Target, a YraN family protein from Alicyclobacillus: MFIRLDNRRQTGRWGEQFAVEYLTRSLGWAVLEQNWRAPIGEIDIIAESRGELVLVEVRTRRSPGFGTAVDSVGIRKQRRLYLLARWLVSTPAYARFRDSVRIDVIGLQYDGGRFTRIEHIRSVGIDAM

Starting binder, a nanobody (VHH): EVQLVESGGGLVQTGGSLRLSCTASGSLSSFKSLGWYRQVPGTQYELVAGITSSGRIKYEDSVKGRFTISRDNAKNTLYLQMNSLKPEDTGMYYCAGLFRANGGVSWGQGTQVTVSS

Here is the predicted structure of the unmutated complex.
Amino acid sequence: MFIRLDNRRQTGRWGEQFAVEYLTRSLGWAVLEQNWRAPIGEIDIIAESRGELVLVEVRTRRSPGFGTAVDSVGIRKQRRLYLLARWLVSTPAYARFRDSVRIDVIGLQYDGGRFTRIEHIRSVGIDAM
Amino acid sequence: EVQLVESGGGLVQTGGSLRLSCTASGSLSSFKSLGWYRQVPGTQYELVAGITSSGRIKYEDSVKGRFTISRDNAKNTLYLQMNSLKPEDTGMYYCAGLFRANGGVSWGQGTQVTVSS
Repeated sequence: MFIRLDNRRQTGRWGEQFAVEYLTRSLGWAVLEQNWRAPIGEIDIIAESRGELVLVEVRTRRSPGFGTAVDSVGIRKQRRLYLLARWLVSTPAYARFRDSVRIDVIGLQYDGGRFTRIEHIRSVGIDAM
Repeated sequence: EVQLVESGGGLVQTGGSLRLSCTASGSLSSFKSLGWYRQVPGTQYELVAGITSSGRIKYEDSVKGRFTISRDNAKNTLYLQMNSLKPEDTGMYYCAGLFRANGGVSWGQGTQVTVSS
């Protein structure tokens, strides 16, 4: 059977679902919203942990080479995530978190049709205040 | 600070059109990005359309092909042309912009759009 699939999109969607299950089931966090959009980009997952708003970037790698999925969050992406946080907390629903926002990265290794590795890097990219 | 004021909302029948305007008290070039959000009371804000200073445009999936965001830098005005309106498009529409200089966000007061059956 021939099916034209965008495997990167499907892996990305499966990765986000995997991350939601990890955050809710393994960590007990509340997931408030997914795929929140602003003109400059999207926030994959918005969660709350102990009164702190956590913007979670999910990165999936298919190749097992050196470096993890989280190593790909460079300075330009960190700046974008900071600006996305500013957009988010400017809305009434999230304004109460203005001083209690952080960014986490969840790196997933996708290999052989399954996720084989998870890394959770906490509190990246906001120290520029 | 540059303030944003929306206009052009109103009551319209399904299938109708409206053009929303968002006029800035200063230059639109003060913003790194601008967008239209909408809210039905009791729900989260939803990005309807966005435009960056480089001209990249985004639309929410349910409005693609029906809505068009544009700007007129000479008039310091952002527009949202809304065609083929549906009852699901009903809500308060807000113009918002992210300042280039400091990352602050300015919001307008909103303009109501009501689409009747």

The site on the target combines a helix bearing Leu83, Arg86, Trp87 and Ser90, the loop after it, and a strand that runs through Trp36 and Arg37 into a loop at Pro39. The nanobody meets it with its binding loops (CDRs) and with framework residues, including Tyr37, Leu47 and Trp107. Numbering is sequential along each chain and follows no antibody scheme. All structures and binding outcomes here are computed, with no measured affinities behind them.

## Variant 1: Gly50Gln

Gly50, in the binder's CDR2, only grazes the target's Pro39. Due to Gly50Gln, the predicted interaction is undermined. The variant cannot be placed reliably on the target, so its contacts are unknown. There may be too little room beside Pro39 for a long polar side chain.

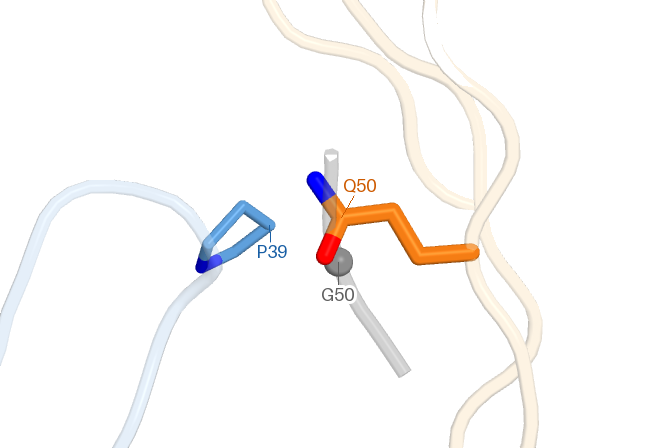
Gly50Gln beside the target's Pro39, with the old side chain gray, the new one orange and target residues blue, as in all the close-ups. Here and below, any dashes link polar atoms that lie close in one sampled model; a bond that most other predictions lack is treated as absent in the text.

## Variant 2: Val105Phe

Val105, in CDR3, rests against the target's Trp87 and Ser90. The Val105Phe variant is predicted to bind less tightly than the best design so far. No dependable pose emerges. Both side chains are hydrophobic, so the likely difficulty is fitting an aromatic ring where a compact valine lies against the helix.

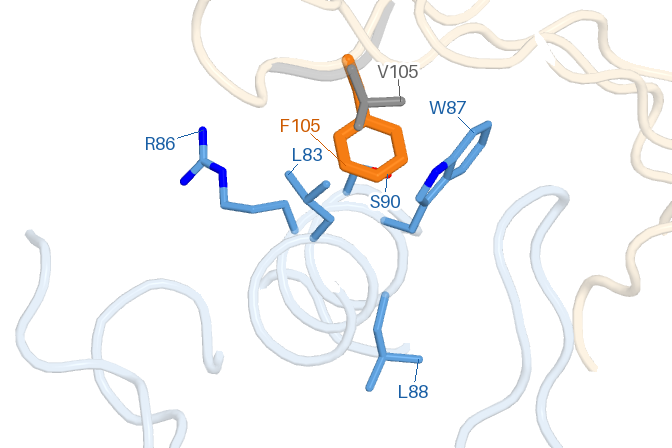
Val105Phe laid onto the earlier design's pose, with the target's Leu83, Arg86, Trp87, Leu88 and Ser90.

## Variant 3: Tyr59Trp

Tyr59, in CDR2, hydrogen-bonds through its backbone to the target's Arg37. Modelled in complex with the target, Tyr59Trp is seemingly no different as a binder, and it is not kept. The tryptophan only brushes Arg37, which suggests that the hydrogen bond contributes little.

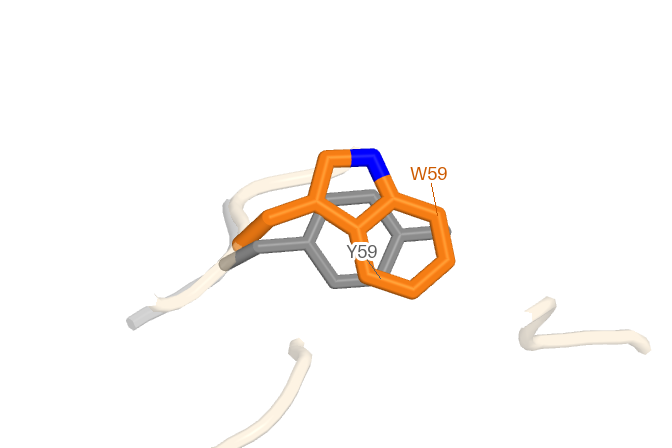
Tyr59Trp, with no target residue close enough to be drawn.

## Variant 4: Leu98Phe

Leu98, in CDR3, makes hydrophobic contact with the target's Leu83 and Trp87. With Leu98Phe, the binder is expected to grip the target worse. Its position on the target becomes uncertain. A rigid, flat ring probably cannot follow this surface as leucine does.

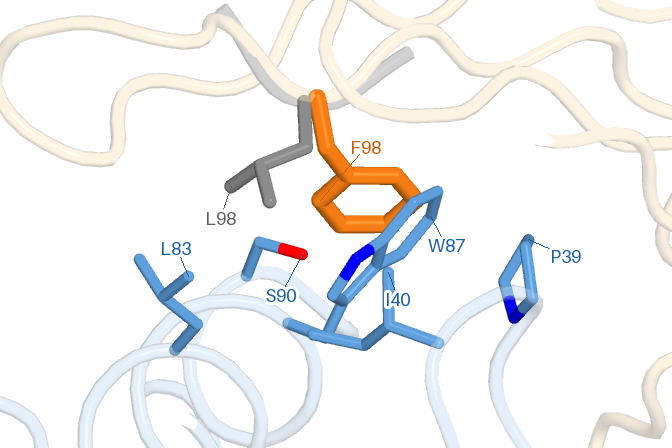
Leu98Phe laid onto the earlier design's pose, with the target's Pro39, Ile40, Leu83, Trp87 and Ser90.

## Variant 5: Leu34Gln

Leu34, in CDR1, has only marginal contact with the target's Pro39. The predicted affinity with Leu34Gln about equals that of the best design so far, and leucine stays. Glutamine touches Pro39 just as lightly, so the interface seems to make little use of this side chain.

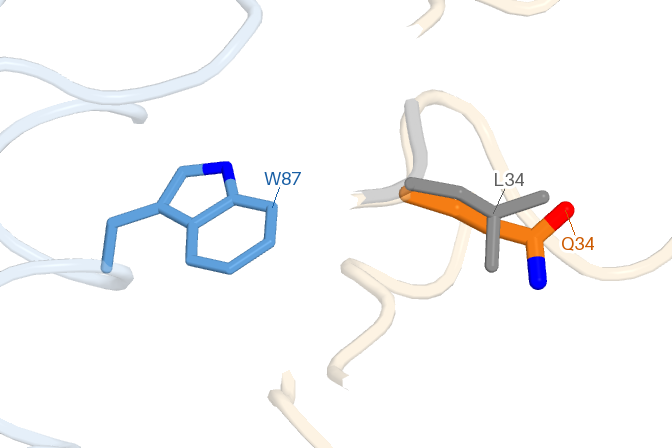
Leu34Gln with the target's Trp87.

## Variant 6: Thr52Ile

Thr52, in CDR2, skims the target's Pro39 and Ile40. Thr52Ile leaves the computed interaction essentially undisturbed and is not carried forward. Isoleucine does settle against Pro39, a reasonable nonpolar pairing, but the added contact is apparently too small to matter.

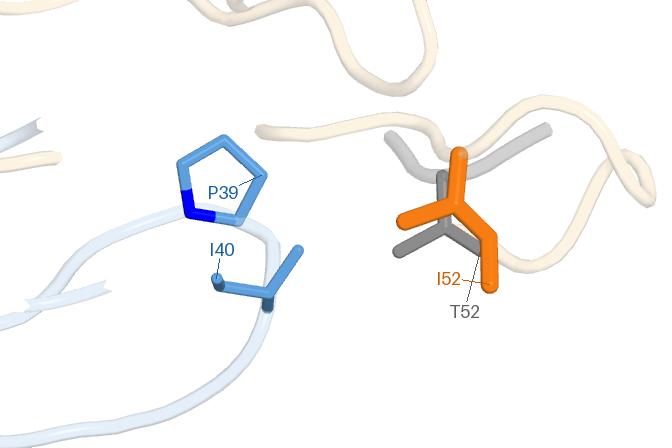
Thr52Ile with the target's Pro39 and Ile40.

## Variant 7: Lys58Ser

Lys58, in CDR2, forms a salt bridge with the target's Glu42 and a hydrogen bond to the backbone of its Ala38. The Lys58Ser variant is predicted to bind more tightly and becomes the best design so far.

Serine gives up both interactions and only grazes Pro39, while the binder's Ser33 gains a hydrogen bond to the target's Trp87. Removing the long lysine may let the binder settle into a better position. A salt bridge can also be worth less than it looks, since both charges must shed water to form it.

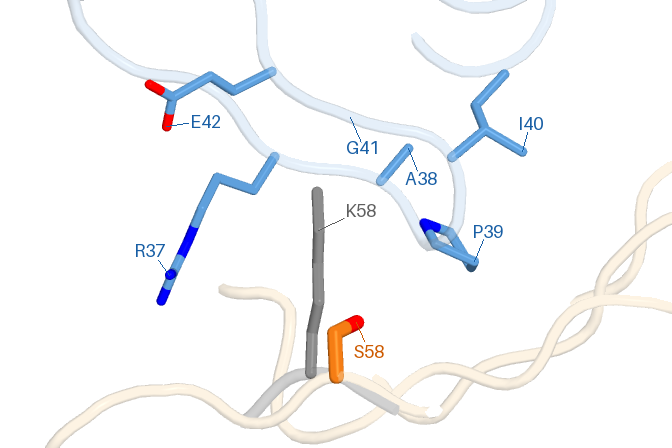
Lys58Ser beside the target's stretch from Arg37 to Glu42.

## Variant 8: Gly103Leu

Gly103, in CDR3, hydrogen-bonds through its backbone to the target's Arg86. In the modelled complex, Gly103Leu is seemingly a stronger binder, and it joins Ser58 in the best design so far. Leucine keeps the backbone bond and also lies against the target's Tyr82 and Leu83. The gain probably comes from covering a hydrophobic patch that glycine cannot reach.

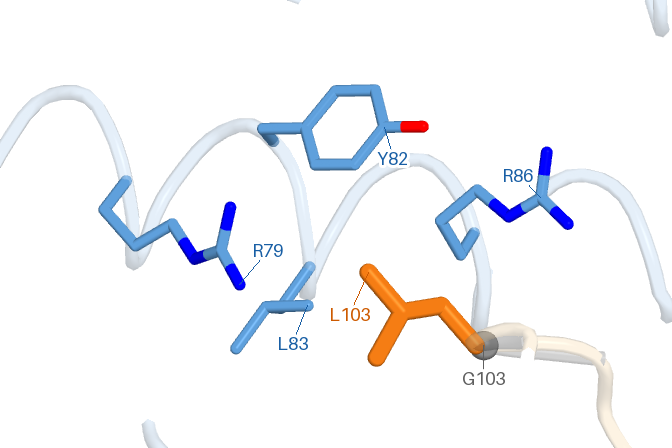
Gly103Leu with the target's Arg79, Tyr82, Leu83 and Arg86.

## Variant 9: Ile57Leu

Ile57, in CDR2, makes no consistent contact with the target. With Ile57Leu, the predicted grip is about the same, and isoleucine is retained. Leucine also stays clear of the target. The backbone bond from the binder's Tyr59 to the target's Arg37 reappears without evident benefit, again suggesting that it is a minor contact.

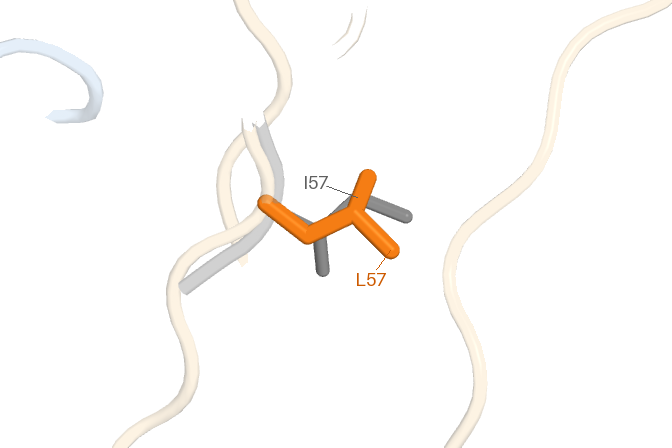
Ile57Leu, with no target residue near enough to show.

## Variant 10: Ser33Thr

Ser33, in CDR1, sits against the target's Pro39 and hydrogen-bonds to its Trp87. The affinity predicted for Ser33Thr trails that of the best design so far by a wide margin. Threonine contacts Pro39 and Ile40, but the bond to Trp87 is gone. Its extra methyl group may turn the hydroxyl away or push the loop out of place.

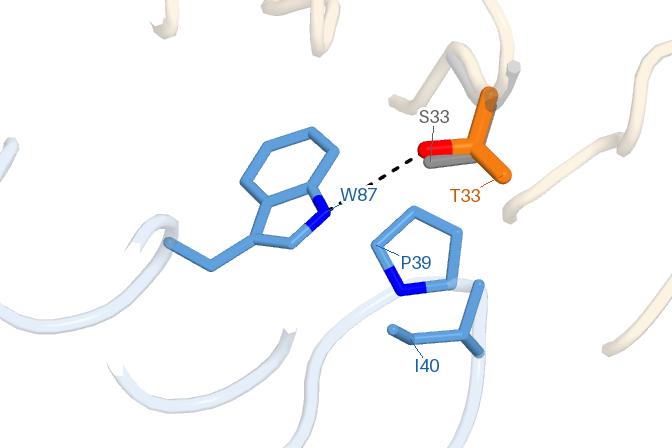
Ser33Thr with the target's Pro39, Ile40 and Trp87.

## Variant 11: Ala101Arg/Gly104Asp

Both replacements fall in CDR3, where Ala101 has no lasting target contact and Gly104 just brushes the target's Arg86. Due to Ala101Arg/Gly104Asp, the predicted interaction is reinforced, and both enter the best design so far.

Asp104 forms salt bridges with the target's Arg86 and Arg98, while Arg101 remains out of steady contact. A carboxylate suits this positively charged spot and is a plausible source of the gain, but neither replacement is tested alone, so the credit stays with the pair.

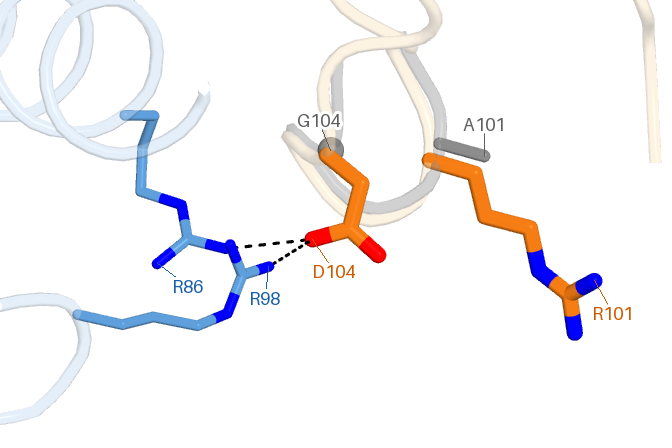
Ala101Arg/Gly104Asp with the target's Arg86 and Arg98.

## Variant 12: Ile51Val/Gly97Asp

Ile51, in CDR2, lightly touches the target's Pro39, and Gly97, in CDR3, lightly touches its Trp87. The Ile51Val/Gly97Asp variant is predicted to bind far less tightly than the best design so far. It yields no trustworthy pose. Introducing a charge and a side chain near Trp87 is more drastic than trimming isoleucine to valine, but the two effects cannot be separated.

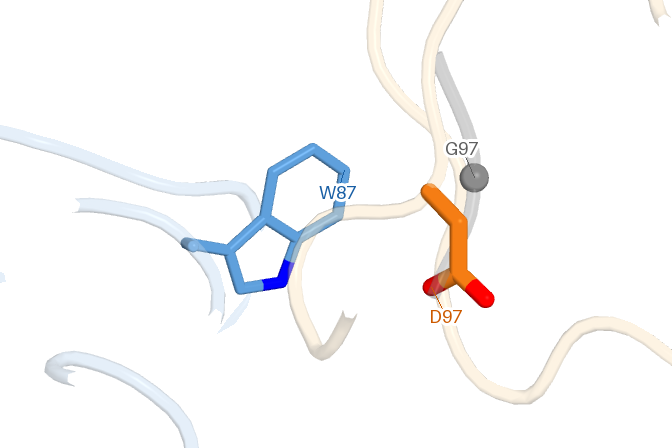
Gly97Asp laid onto the earlier design's pose, with the target's Trp87.

## Variant 13: Leu98Val

The binder's Leu98 now rests mainly on the target's Trp87. Modelled with the target, Leu98Val is seemingly a much weaker binder. No reliable pose is found. Valine is shorter and branches closer to the backbone, so it may fall short of the tryptophan. Since the larger phenylalanine also fares worse, this position appears to depend on shape as well as hydrophobicity.

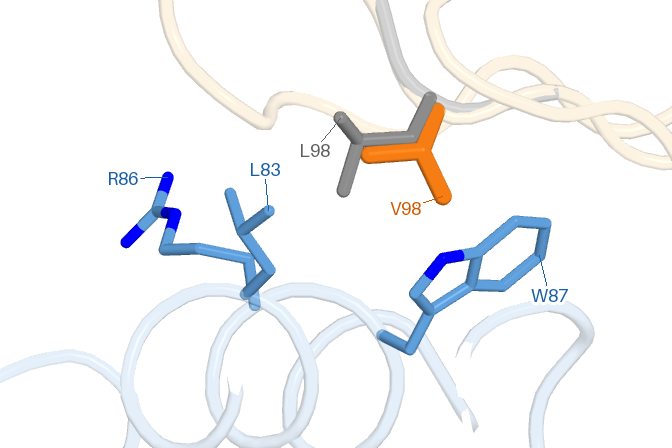
Leu98Val laid onto the earlier design's pose, with the target's Leu83, Arg86 and Trp87.

## Variant 14: Ala96Asp

Ala96, at the base of CDR3, sets its methyl group against the target's Trp87. With Ala96Asp, the binder is expected to grip far worse. The model cannot place it with confidence. Aspartate would probably be crowded against the aromatic ring and cut off from water, with no partner to balance its charge.

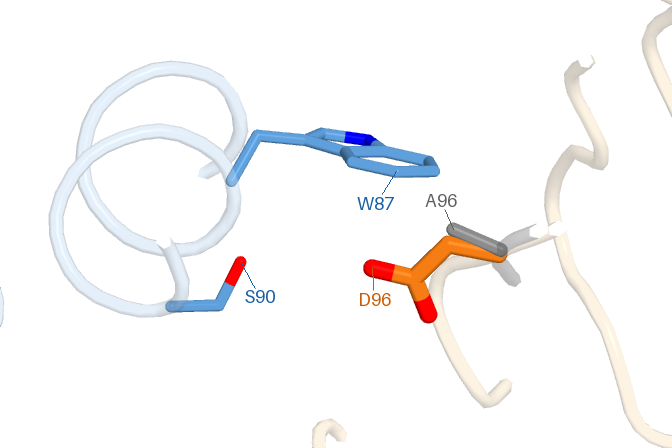
Ala96Asp laid onto the earlier design's pose, with the target's Trp87 and Ser90.

## Variant 15: Ser58Glu/Leu103Asp

The binder's Ser58 grazes the target's Arg37 and Pro39, while its Leu103 lies against Leu83 and hydrogen-bonds to Arg86 through its backbone. The computed affinity of Ser58Glu/Leu103Asp trails that of the best design so far.

Glu58 makes the same faint contacts as serine. Asp103 keeps the backbone bond, touches Tyr82 and Leu83, and forms a salt bridge with the target's Arg79, but the binder's Lys32 loses its contact with Leu83. The salt bridge may not repay the cost of putting a charge on a hydrophobic patch, though a long side chain at 58 could also be responsible.

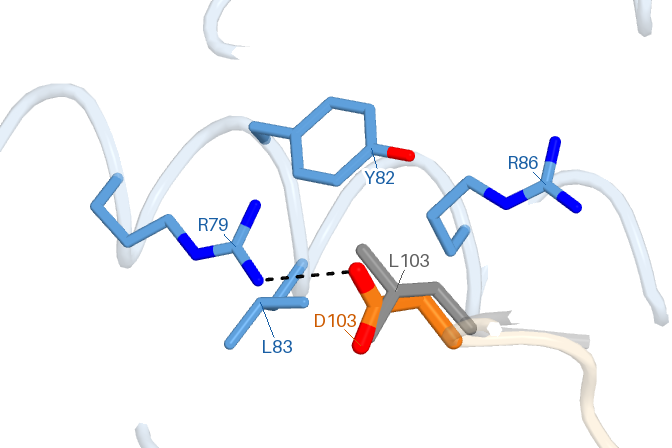
Leu103Asp with the target's Arg79, Tyr82, Leu83 and Arg86.

## Variant 16: Ile51Lys

The binder's Ile51 lies at the very edge of contact with the target's Pro39. Ile51Lys leaves the predicted interaction about as it is and is not adopted. Lysine is equally peripheral. The binder's Thr52 gains contact with the target's Ile40, while its Arg56 comes near the like-charged target Arg80, and these effects may offset each other. Tolerance of so large a change at 51 points toward Gly97Asp as the problem in variant 12, without proving it.

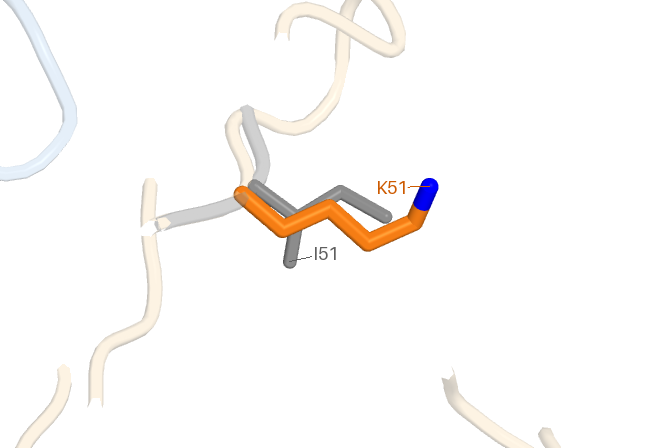
Ile51Lys, with no target residue within drawing range.

## Variant 17: Ser33Thr/Leu103Val

The binder's Ser33 touches the target's Pro39 and hydrogen-bonds to Trp87, and its Leu103 contacts Leu83 and makes the backbone bond to Arg86. The Ser33Thr/Leu103Val variant is predicted to bind far less tightly than the best design so far.

Thr33 now leans on Ile40 instead of Pro39 and again lacks the bond to Trp87. Val103 reaches Tyr82 and Leu83 but loses the bond to Arg86. Ser33Thr alone causes a large predicted loss in variant 10, so it may account for this result, leaving the effect of valine unresolved.

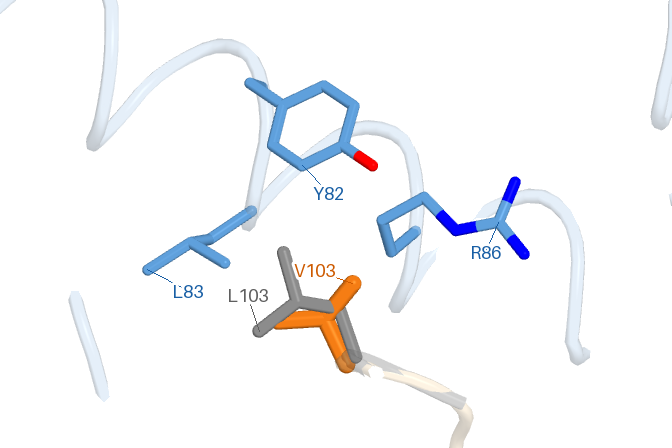
Leu103Val with the target's Tyr82, Leu83 and Arg86.

## The final design

The best design overall is variant 11, which carries Lys58Ser/Ala101Arg/Gly103Leu/Gly104Asp. It is predicted to bind far better than the starting nanobody, although confidence in its modelled interface is only moderate.

Final sequence: EVQLVESGGGLVQTGGSLRLSCTASGSLSSFKSLGWYRQVPGTQYELVAGITSSGRISYEDSVKGRFTISRDNAKNTLYLQMNSLKPEDTGMYYCAGLFRRNLDVSWGQGTQVTVSS

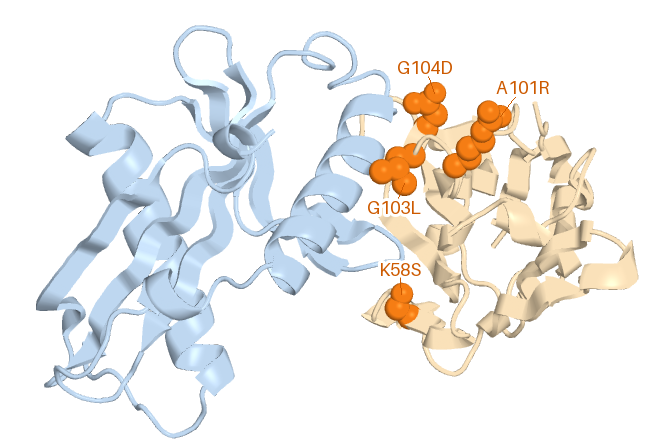
The whole final complex, with the target pale blue, the binder pale orange and the side chains that differ from the start as orange spheres.

## What this target wants from a binder

The predictions favor a close fit around the target's Trp87. The binder surrounds it with nonpolar Ala96, Leu98 and Val105 and a hydrogen bond from Ser33. Size appears critical, with leucine preferred to both phenylalanine and valine at 98, valine to phenylalanine at 105, and serine to threonine at 33. Charge is best avoided at 96 and probably at 97.

Along the same target helix, the predictions favor leucine at binder position 103, covering Leu83 while its backbone bonds to Arg86. Aspartate at 104 complements the target's Arg86 and Arg98, though its support comes only in combination with Arg101.

The framework supplies much of the remaining modelled contact, and none of these residues is varied. Binder Tyr37 meets the target's Trp36, Arg37 and Trp87, Leu47 covers Arg37 to Pro39, and Trp107 meets Ser90 and Thr91, while Gln44 and Tyr45 touch Glu33 and Pro92 respectively.

Near the target's Pro39, the predictions favor small residues, namely glycine at binder position 50 and serine at 58. Single replacements at 34, 51, 52, 57 and 59 make little difference. Salt bridges are not worth pursuing at the expense of fit, since predicted binding improves when the one at 58 is removed and worsens in the variant that adds one at 103.